Student: The target is bacterial aspartate 1-decarboxylase: MERIMFRAKIHRATVTQADLDYVGSVTIDQDLLDAADILVNERVDIYNITNGNRLSTYALSGPRGSGVIGINGAAAHLVQPGDLVIIAAYGNFSEEEARTLEPRVVLVDAQNRILDLQPA

The starting nanobody, numbered sequentially along its chain, is: QVQLVETGGGLVQPGGSLRLSCTASGFIFSIRDMRWVRQAPGKGLEWLSGIDPFGRTTTYADSVKGRFTISRDNAKNTLYLQMNSLQPDDTAVYFCAAGPSHRGVRLEDLSVVDYWGQGTQVTVSS

This is the structural model for those sequences.
């Protein structure tokens, strides 16, 4: 049996832009994607701490060190620049993999710079 | 400007020990898989060892297992290789290498390396 497991999050990141004119996605600083082990086009869930909205979308790469968290498309109705979000990734794991999984928790400052990378 | 700078190489007698250091700047060291690789005269690159960002997963080539120990200090942006029981066959230029840490990427996979050091010479000779 495979289990759907939380494997990574970027915790309390600040949304930097929202663009209604683009097809739905989230643009994320590539350094943050690397730290969380999230690939371009990978599904992510976004939990908006500021307003309680939740959405699912896919990740696109933004410039390294930019701190960009850009919500695009129809999802931009659910967030505003300045909102705090959790960007979470899940995966399918075998029973054995699930029991040894060490999820990644990426902690960031107000400019979305990496403060710490922790196992969950 | 990305830099990886190896130090600690030199001349050592067979059976001796050396400790290599690799100091990183210009990128986020603490989120990278790190590797030691060597190139003997007239030969290709040989992967020796790798370590994940947490220092929890370490891997070694069979040729150095039990003699070499990889470690890292993320607070100092420094990768280490302790080399014991050195033999003439260990004579090479030693490089550190940095790459992304992704599930499914093996520490011995050199095709994913983003950054290479300039190398430090290790010579094992009587």
């Amino acid at each position: 049996m495979e289990r759907i497991m939380f494997r990574a999050k970027i915790h309390r990141a600040t949304v930097t832009q929202a663009d209604l004119d683009y097809v739905g996605s989230v643009t994320i600083d590539q350094d943050l994607l690397d730290a969380a082990d999230i690939l371009v086009n990978e599904r992510v869930d976004i939990y908006n701490i500021t307003n309680g909205n939740r959405l699912s979308t896919y990740a696109l790469s933004g410039p390294r060190g930019s701190g960009v968290i850009g919500i695009n498309g129809a999802a931009a109705h659910l967030v505003q620049p300045g909102d705090l979000v959790i960007i979470a990734a899940y995966g399918n794991f075998s029973e054995e993999e699930a029991r040894t999984l060490e999820p990644r928790v990426v902690l960031v400052d107000a400019q979305n710079r990496i403060l710490d990378l922790q196992p969950a | 400007q990305v830099q990886l700078v190896e130090t600690g190489g030199g001349l050592v007698q067979p059976g001796g020990s050396l400790r290599l250091s690799c100091t990183a700047s210009g990128f986020i060291f603490s989120i990278r898989d790190m590797r030691w690789v060597r190139q003997a005269p007239g030969k290709g690159l040989e992967w020796l060892s790798g370590i994940d960002p947490f220092g929890r997963t370490t891997t070694y080539a069979d040729s150095v297992k039990g003699r070499f120990t990889i470690s890292r200090d993320n607070a100092k942006n420094t990768l280490y290789l302790q080399m014991n029981s050195l033999q003439p066959d260990d004579t090479a230029v030693y490089f550190c290498a940095a790459g992304p840490s992704h599930r499914g990427v093996r520490l011995e996979d050199l095709s994913v390396v983003d950054y290479w050091g300039q190398g430090t010479q290790v010579t094992v000779s009587s």

Tutor: Every structure and outcome here is a prediction, and none rests on a binding measurement.

Student: The first step is H102Y in the binder's CDR3, where H102 lies against target D37 and hydrogen-bonds to it. What happens?

Tutor: The variant ranks lower than the starting design, which remains the parent sequence, meaning the best so far. It has no reliable docked position. Tyrosine may be too long to reproduce the bond to D37.

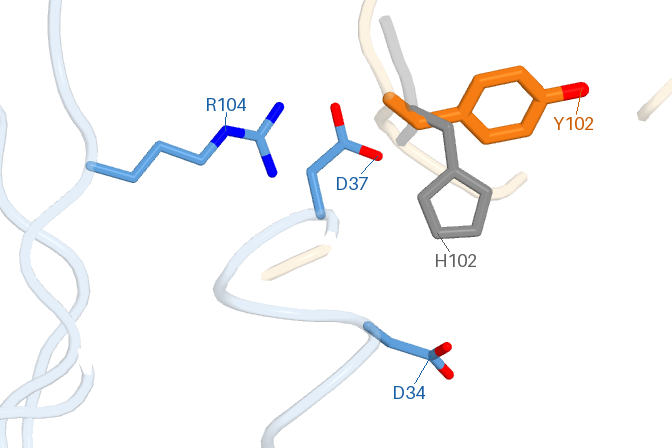
H102Y is shown with the old side chain in gray, the new one in orange, and target D34, D37 and R104 in blue. Throughout, dashed lines are the polar contacts of just the one model drawn; the description keeps to bonds found in a majority of the models.

Student: In CDR1, I31 nestles against target A35 and I114. How does I31L fare?

Tutor: It scores below the parent sequence, and its placement is uncertain. Leucine is similarly hydrophobic but branches farther from the backbone, so shape probably matters here.

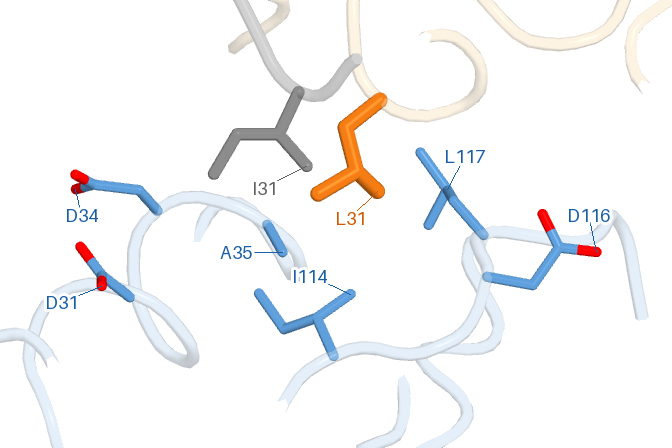
I31L is shown with target D31, A35, I114 and L117.

Student: Its neighbor S30 only grazes target L117. What about S30W?

Tutor: The modelled interface deteriorates, leaving no dependable contacts to inspect. There may be too little room for an indole ring.

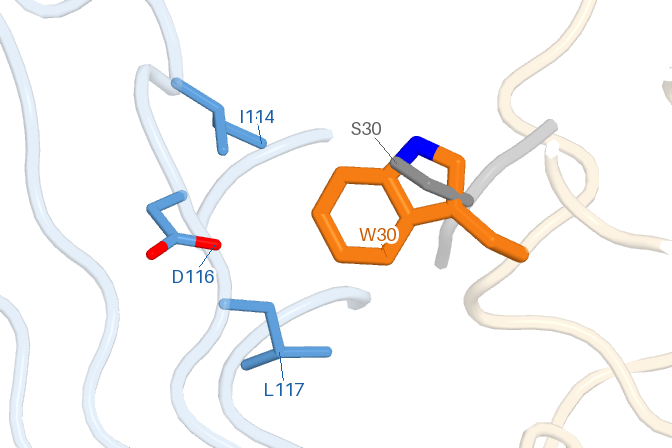
S30W is shown with target I114, D116 and L117.

Student: R56 in CDR2 forms a salt bridge with target E102 and rests against P119. What does R56N do?

Tutor: It is predicted to bind worse, with no clear binding arrangement. Short, neutral asparagine presumably gives up both the reach and the charge that suit E102.

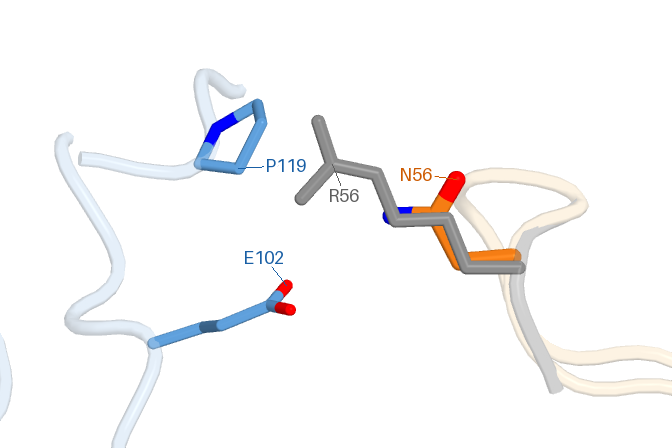
R56N is shown with target E102 and P119.

Student: And I31Y, at the binder position that meets target A35 and I114?

Tutor: That ranks worse than the parent sequence and cannot be placed reliably. Together with leucine, it suggests that this patch prefers isoleucine's compact, beta-branched shape.

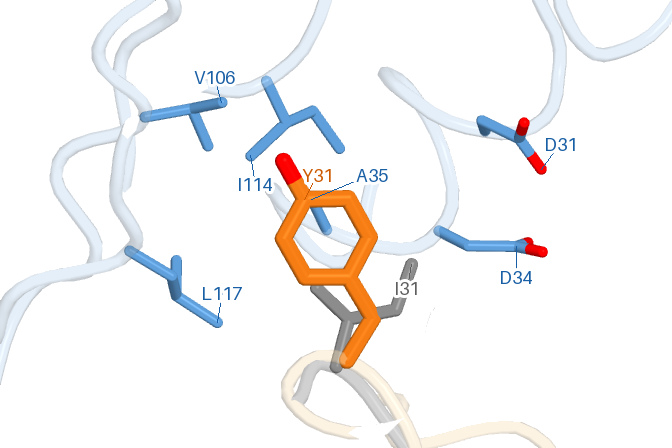
I31Y is overlaid on the parent's pose, with target A35, V106, I114 and L117.

Student: F54 in CDR2 lies across target L117, Q118 and P119. How does F54Y compare?

Tutor: It ranks lower, and the docking is uncertain. The added hydroxyl may lose contact with water without finding a hydrogen-bond partner.

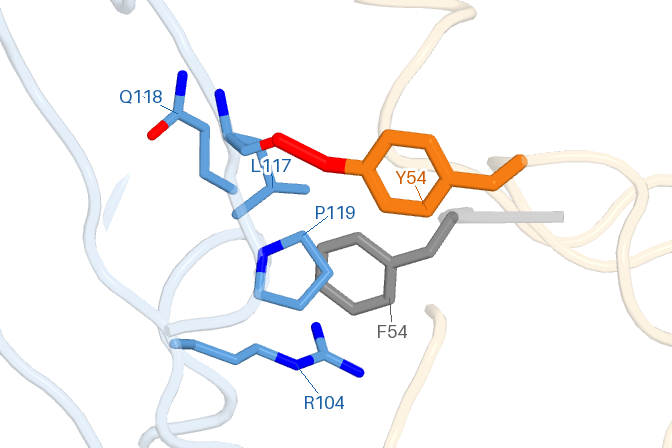
F54Y is shown with target R104, L117, Q118 and P119.

Student: What if F54M presents methionine to that same stretch?

Tutor: The variant scores below the parent sequence, without a trustworthy pose. A flexible chain probably covers this surface less well than a flat ring.

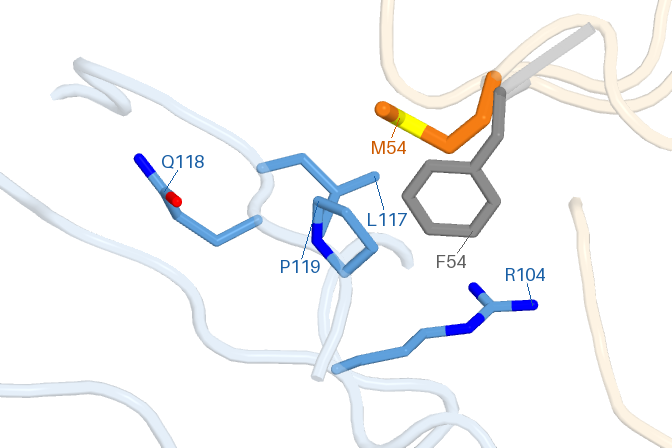
F54M is shown beside target R104 and L117 through P119.

Student: How about F54L, again replacing the ring that meets target L117 through P119?

Tutor: Leucine is predicted to bind worse, and its contacts are unresolved. Hydrophobic character alone seems insufficient here.

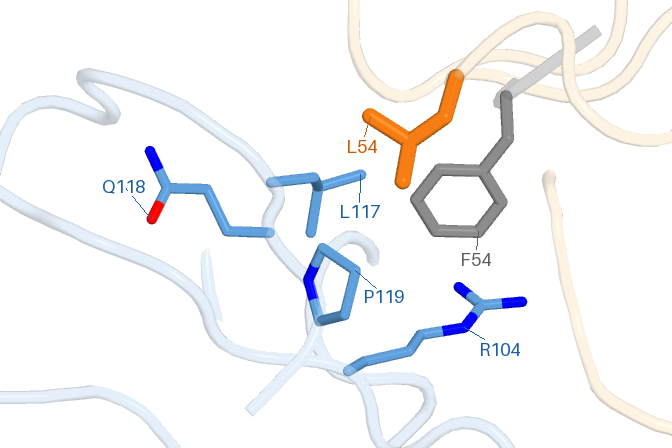
F54L is shown with target R104, L117, Q118 and P119.

Student: P100 in CDR3 has no consistent contact with the target. What comes of P100V?

Tutor: The modelled interface improves, and this variant becomes the parent sequence. V100 only brushes target D34, which hardly explains the gain. Removing proline's backbone constraint may help the loop settle.

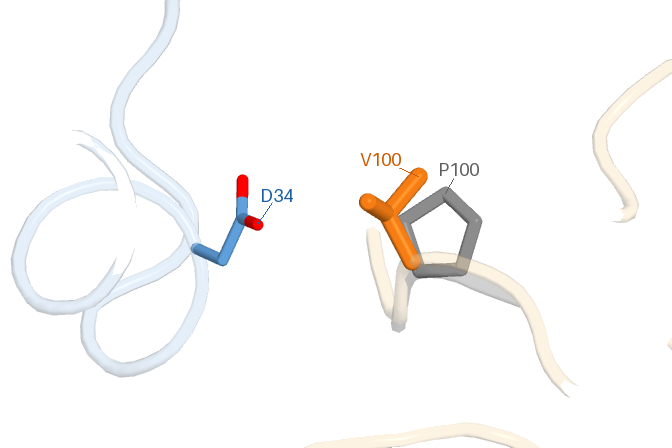
P100V is shown with target D34.

Student: On that parent, F54W replaces the phenyl ring lying against target L117, Q118 and P119. What is the result?

Tutor: It ranks higher and is carried forward. W54 sits against target R104, L117 and P119, and hydrogen-bonds to the backbone of L117. Indole combines a broad flat face with a ring NH donor, which may be what tyrosine, methionine and leucine lack, although those variants also lack V100.

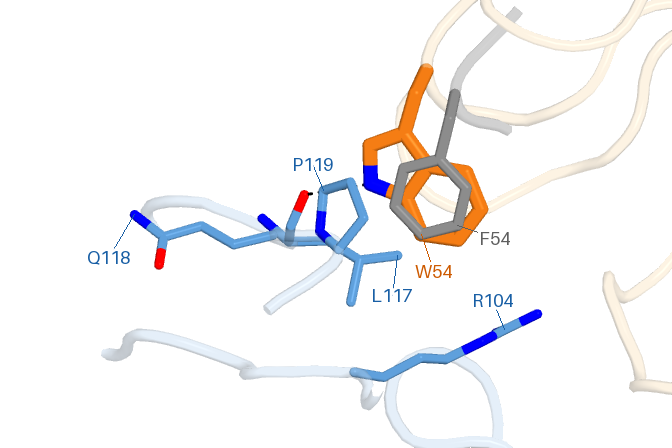
F54W is shown beside target R104 and L117 through P119.

Student: R32 in CDR1 now forms a salt bridge with target D34, while sitting near the positive target residue R64. How does R32K do?

Tutor: It ranks worse, so R32 stays. K32 is still near R64, but the salt bridge disappears, as does the packing that binder V100 makes against D34 in this parent. Lysine seems to keep the repulsion without matching arginine's reach toward the acid.

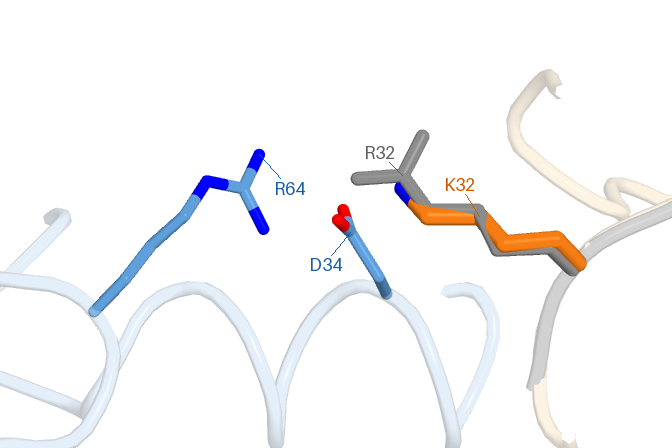
R32K is shown with target D34 and R64.

Student: Binder H102 still hydrogen-bonds to target D37. What follows from H102S?

Tutor: This replacement scores above the parent sequence and is kept. S102 preserves the bond to D37, although V100 loses its close fit against target D34. A small hydroxyl side chain may serve D37 with less crowding than histidine or tyrosine, but the contacts alone do not establish why.

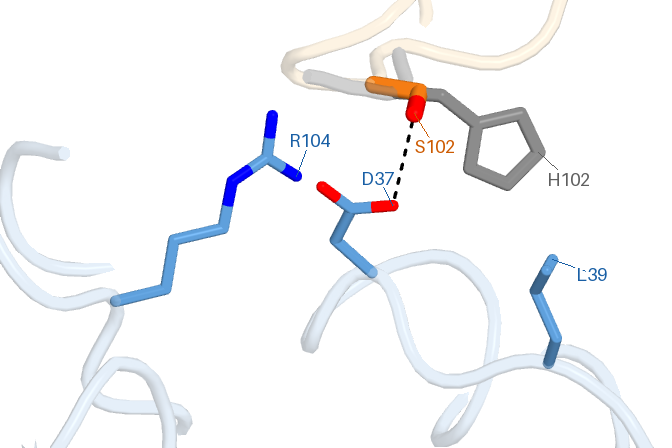
H102S is shown with target D37, L39 and R104.

Student: R103 in CDR3 makes a backbone hydrogen bond to target D37 and leans on F93. What does R103D do?

Tutor: The modelled interface deteriorates sharply, and no convincing pose emerges. Aspartate probably cannot reach F93, and it brings negative charge near target D37 and E102.

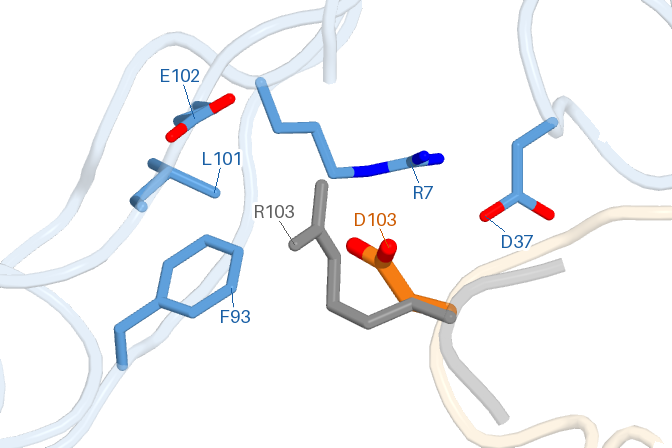
R103D is overlaid on the parent's pose, with target D37, F93 and E102.

Student: Binder S101 hydrogen-bonds to target R104 through both backbone and side chain. What about S101W?

Tutor: It ranks far lower than the parent sequence, with its position on the target undetermined. Tryptophan removes the hydroxyl, and its bulk may also pull the backbone away from R104.

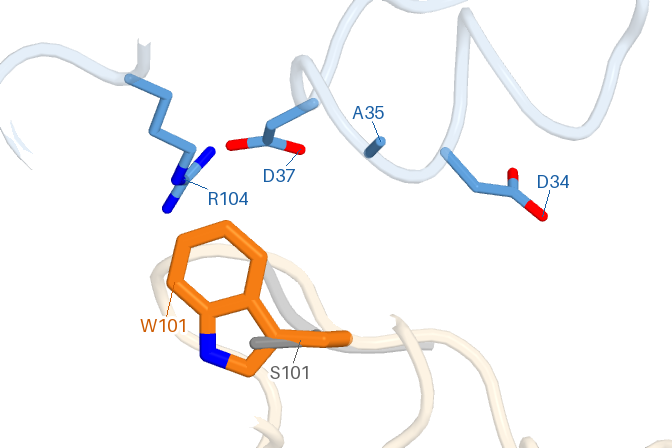
S101W is shown with target D34, A35, D37 and R104.

Student: How does R103E fare, replacing the arginine that contacts target D37 and F93?

Tutor: It is predicted to bind far worse and has no reliable docking. Glutamate's extra length over aspartate brings no rescue, pointing to the negative charge, the loss of arginine's fit against F93, or both.

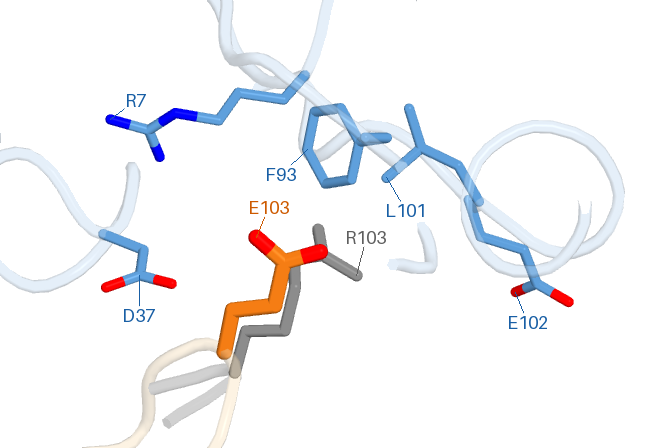
R103E is overlaid on the parent's pose, with target D37, F93 and E102.

Student: Binder V100 makes only glancing contact with target D34. What happens with V100N?

Tutor: It scores far below the parent sequence, and the complex is poorly defined. So light a contact cannot explain that. Valine may support a loop shape that neither asparagine nor proline favors.

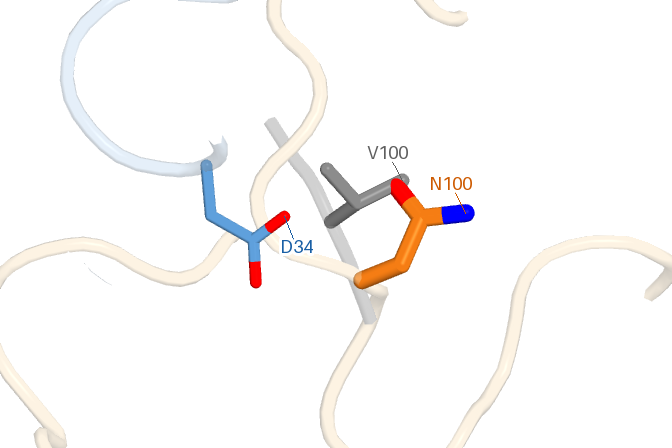
V100N is overlaid on the parent's pose, with target D34.

Student: Which design ranks highest overall?

Tutor: The one carrying P100V, F54W and H102S. It ranks far better than the start, and its interface is predicted with confidence. Its sequence is: QVQLVETGGGLVQPGGSLRLSCTASGFIFSIRDMRWVRQAPGKGLEWLSGIDPWGRTTTYADSVKGRFTISRDNAKNTLYLQMNSLQPDDTAVYFCAAGVSSRGVRLEDLSVVDYWGQGTQVTVSS

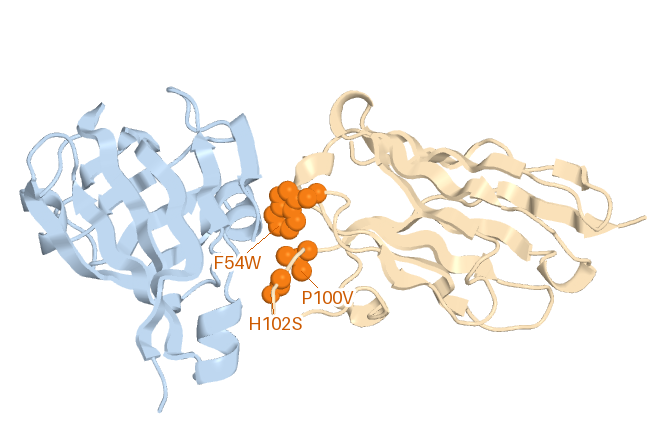
The whole final complex is shown with the target in pale blue, the binder in pale orange, and the side chains from F54W, P100V and H102S as orange spheres.

Student: What does this target want from a binder?

Tutor: The predictions favor closely fitted hydrophobic side chains beside well-placed polar ones. In CDR1, I28 lies against target D31, and I31 fits target A35, I114 and L117. In CDR2, W54 covers target L117, P119 and A120 while bonding to the L117 backbone. Arginines at binder positions 32 and 56 pair with target D34 and E102, respectively.

In CDR3, they favor valine at 100, small serines at 101 and 102 to hydrogen-bond with target R104 and D37, and arginine at 103 against target F93, with its backbone bonding to D37.

On the binder, the predictions argue against tryptophan at 30, leucine or tyrosine at 31, shorter substitutes for R32 and R56, tyrosine or nonaromatic residues at 54, and tyrosine at 102. They weigh most heavily against asparagine at 100, tryptophan at 101 and an acidic residue at 103.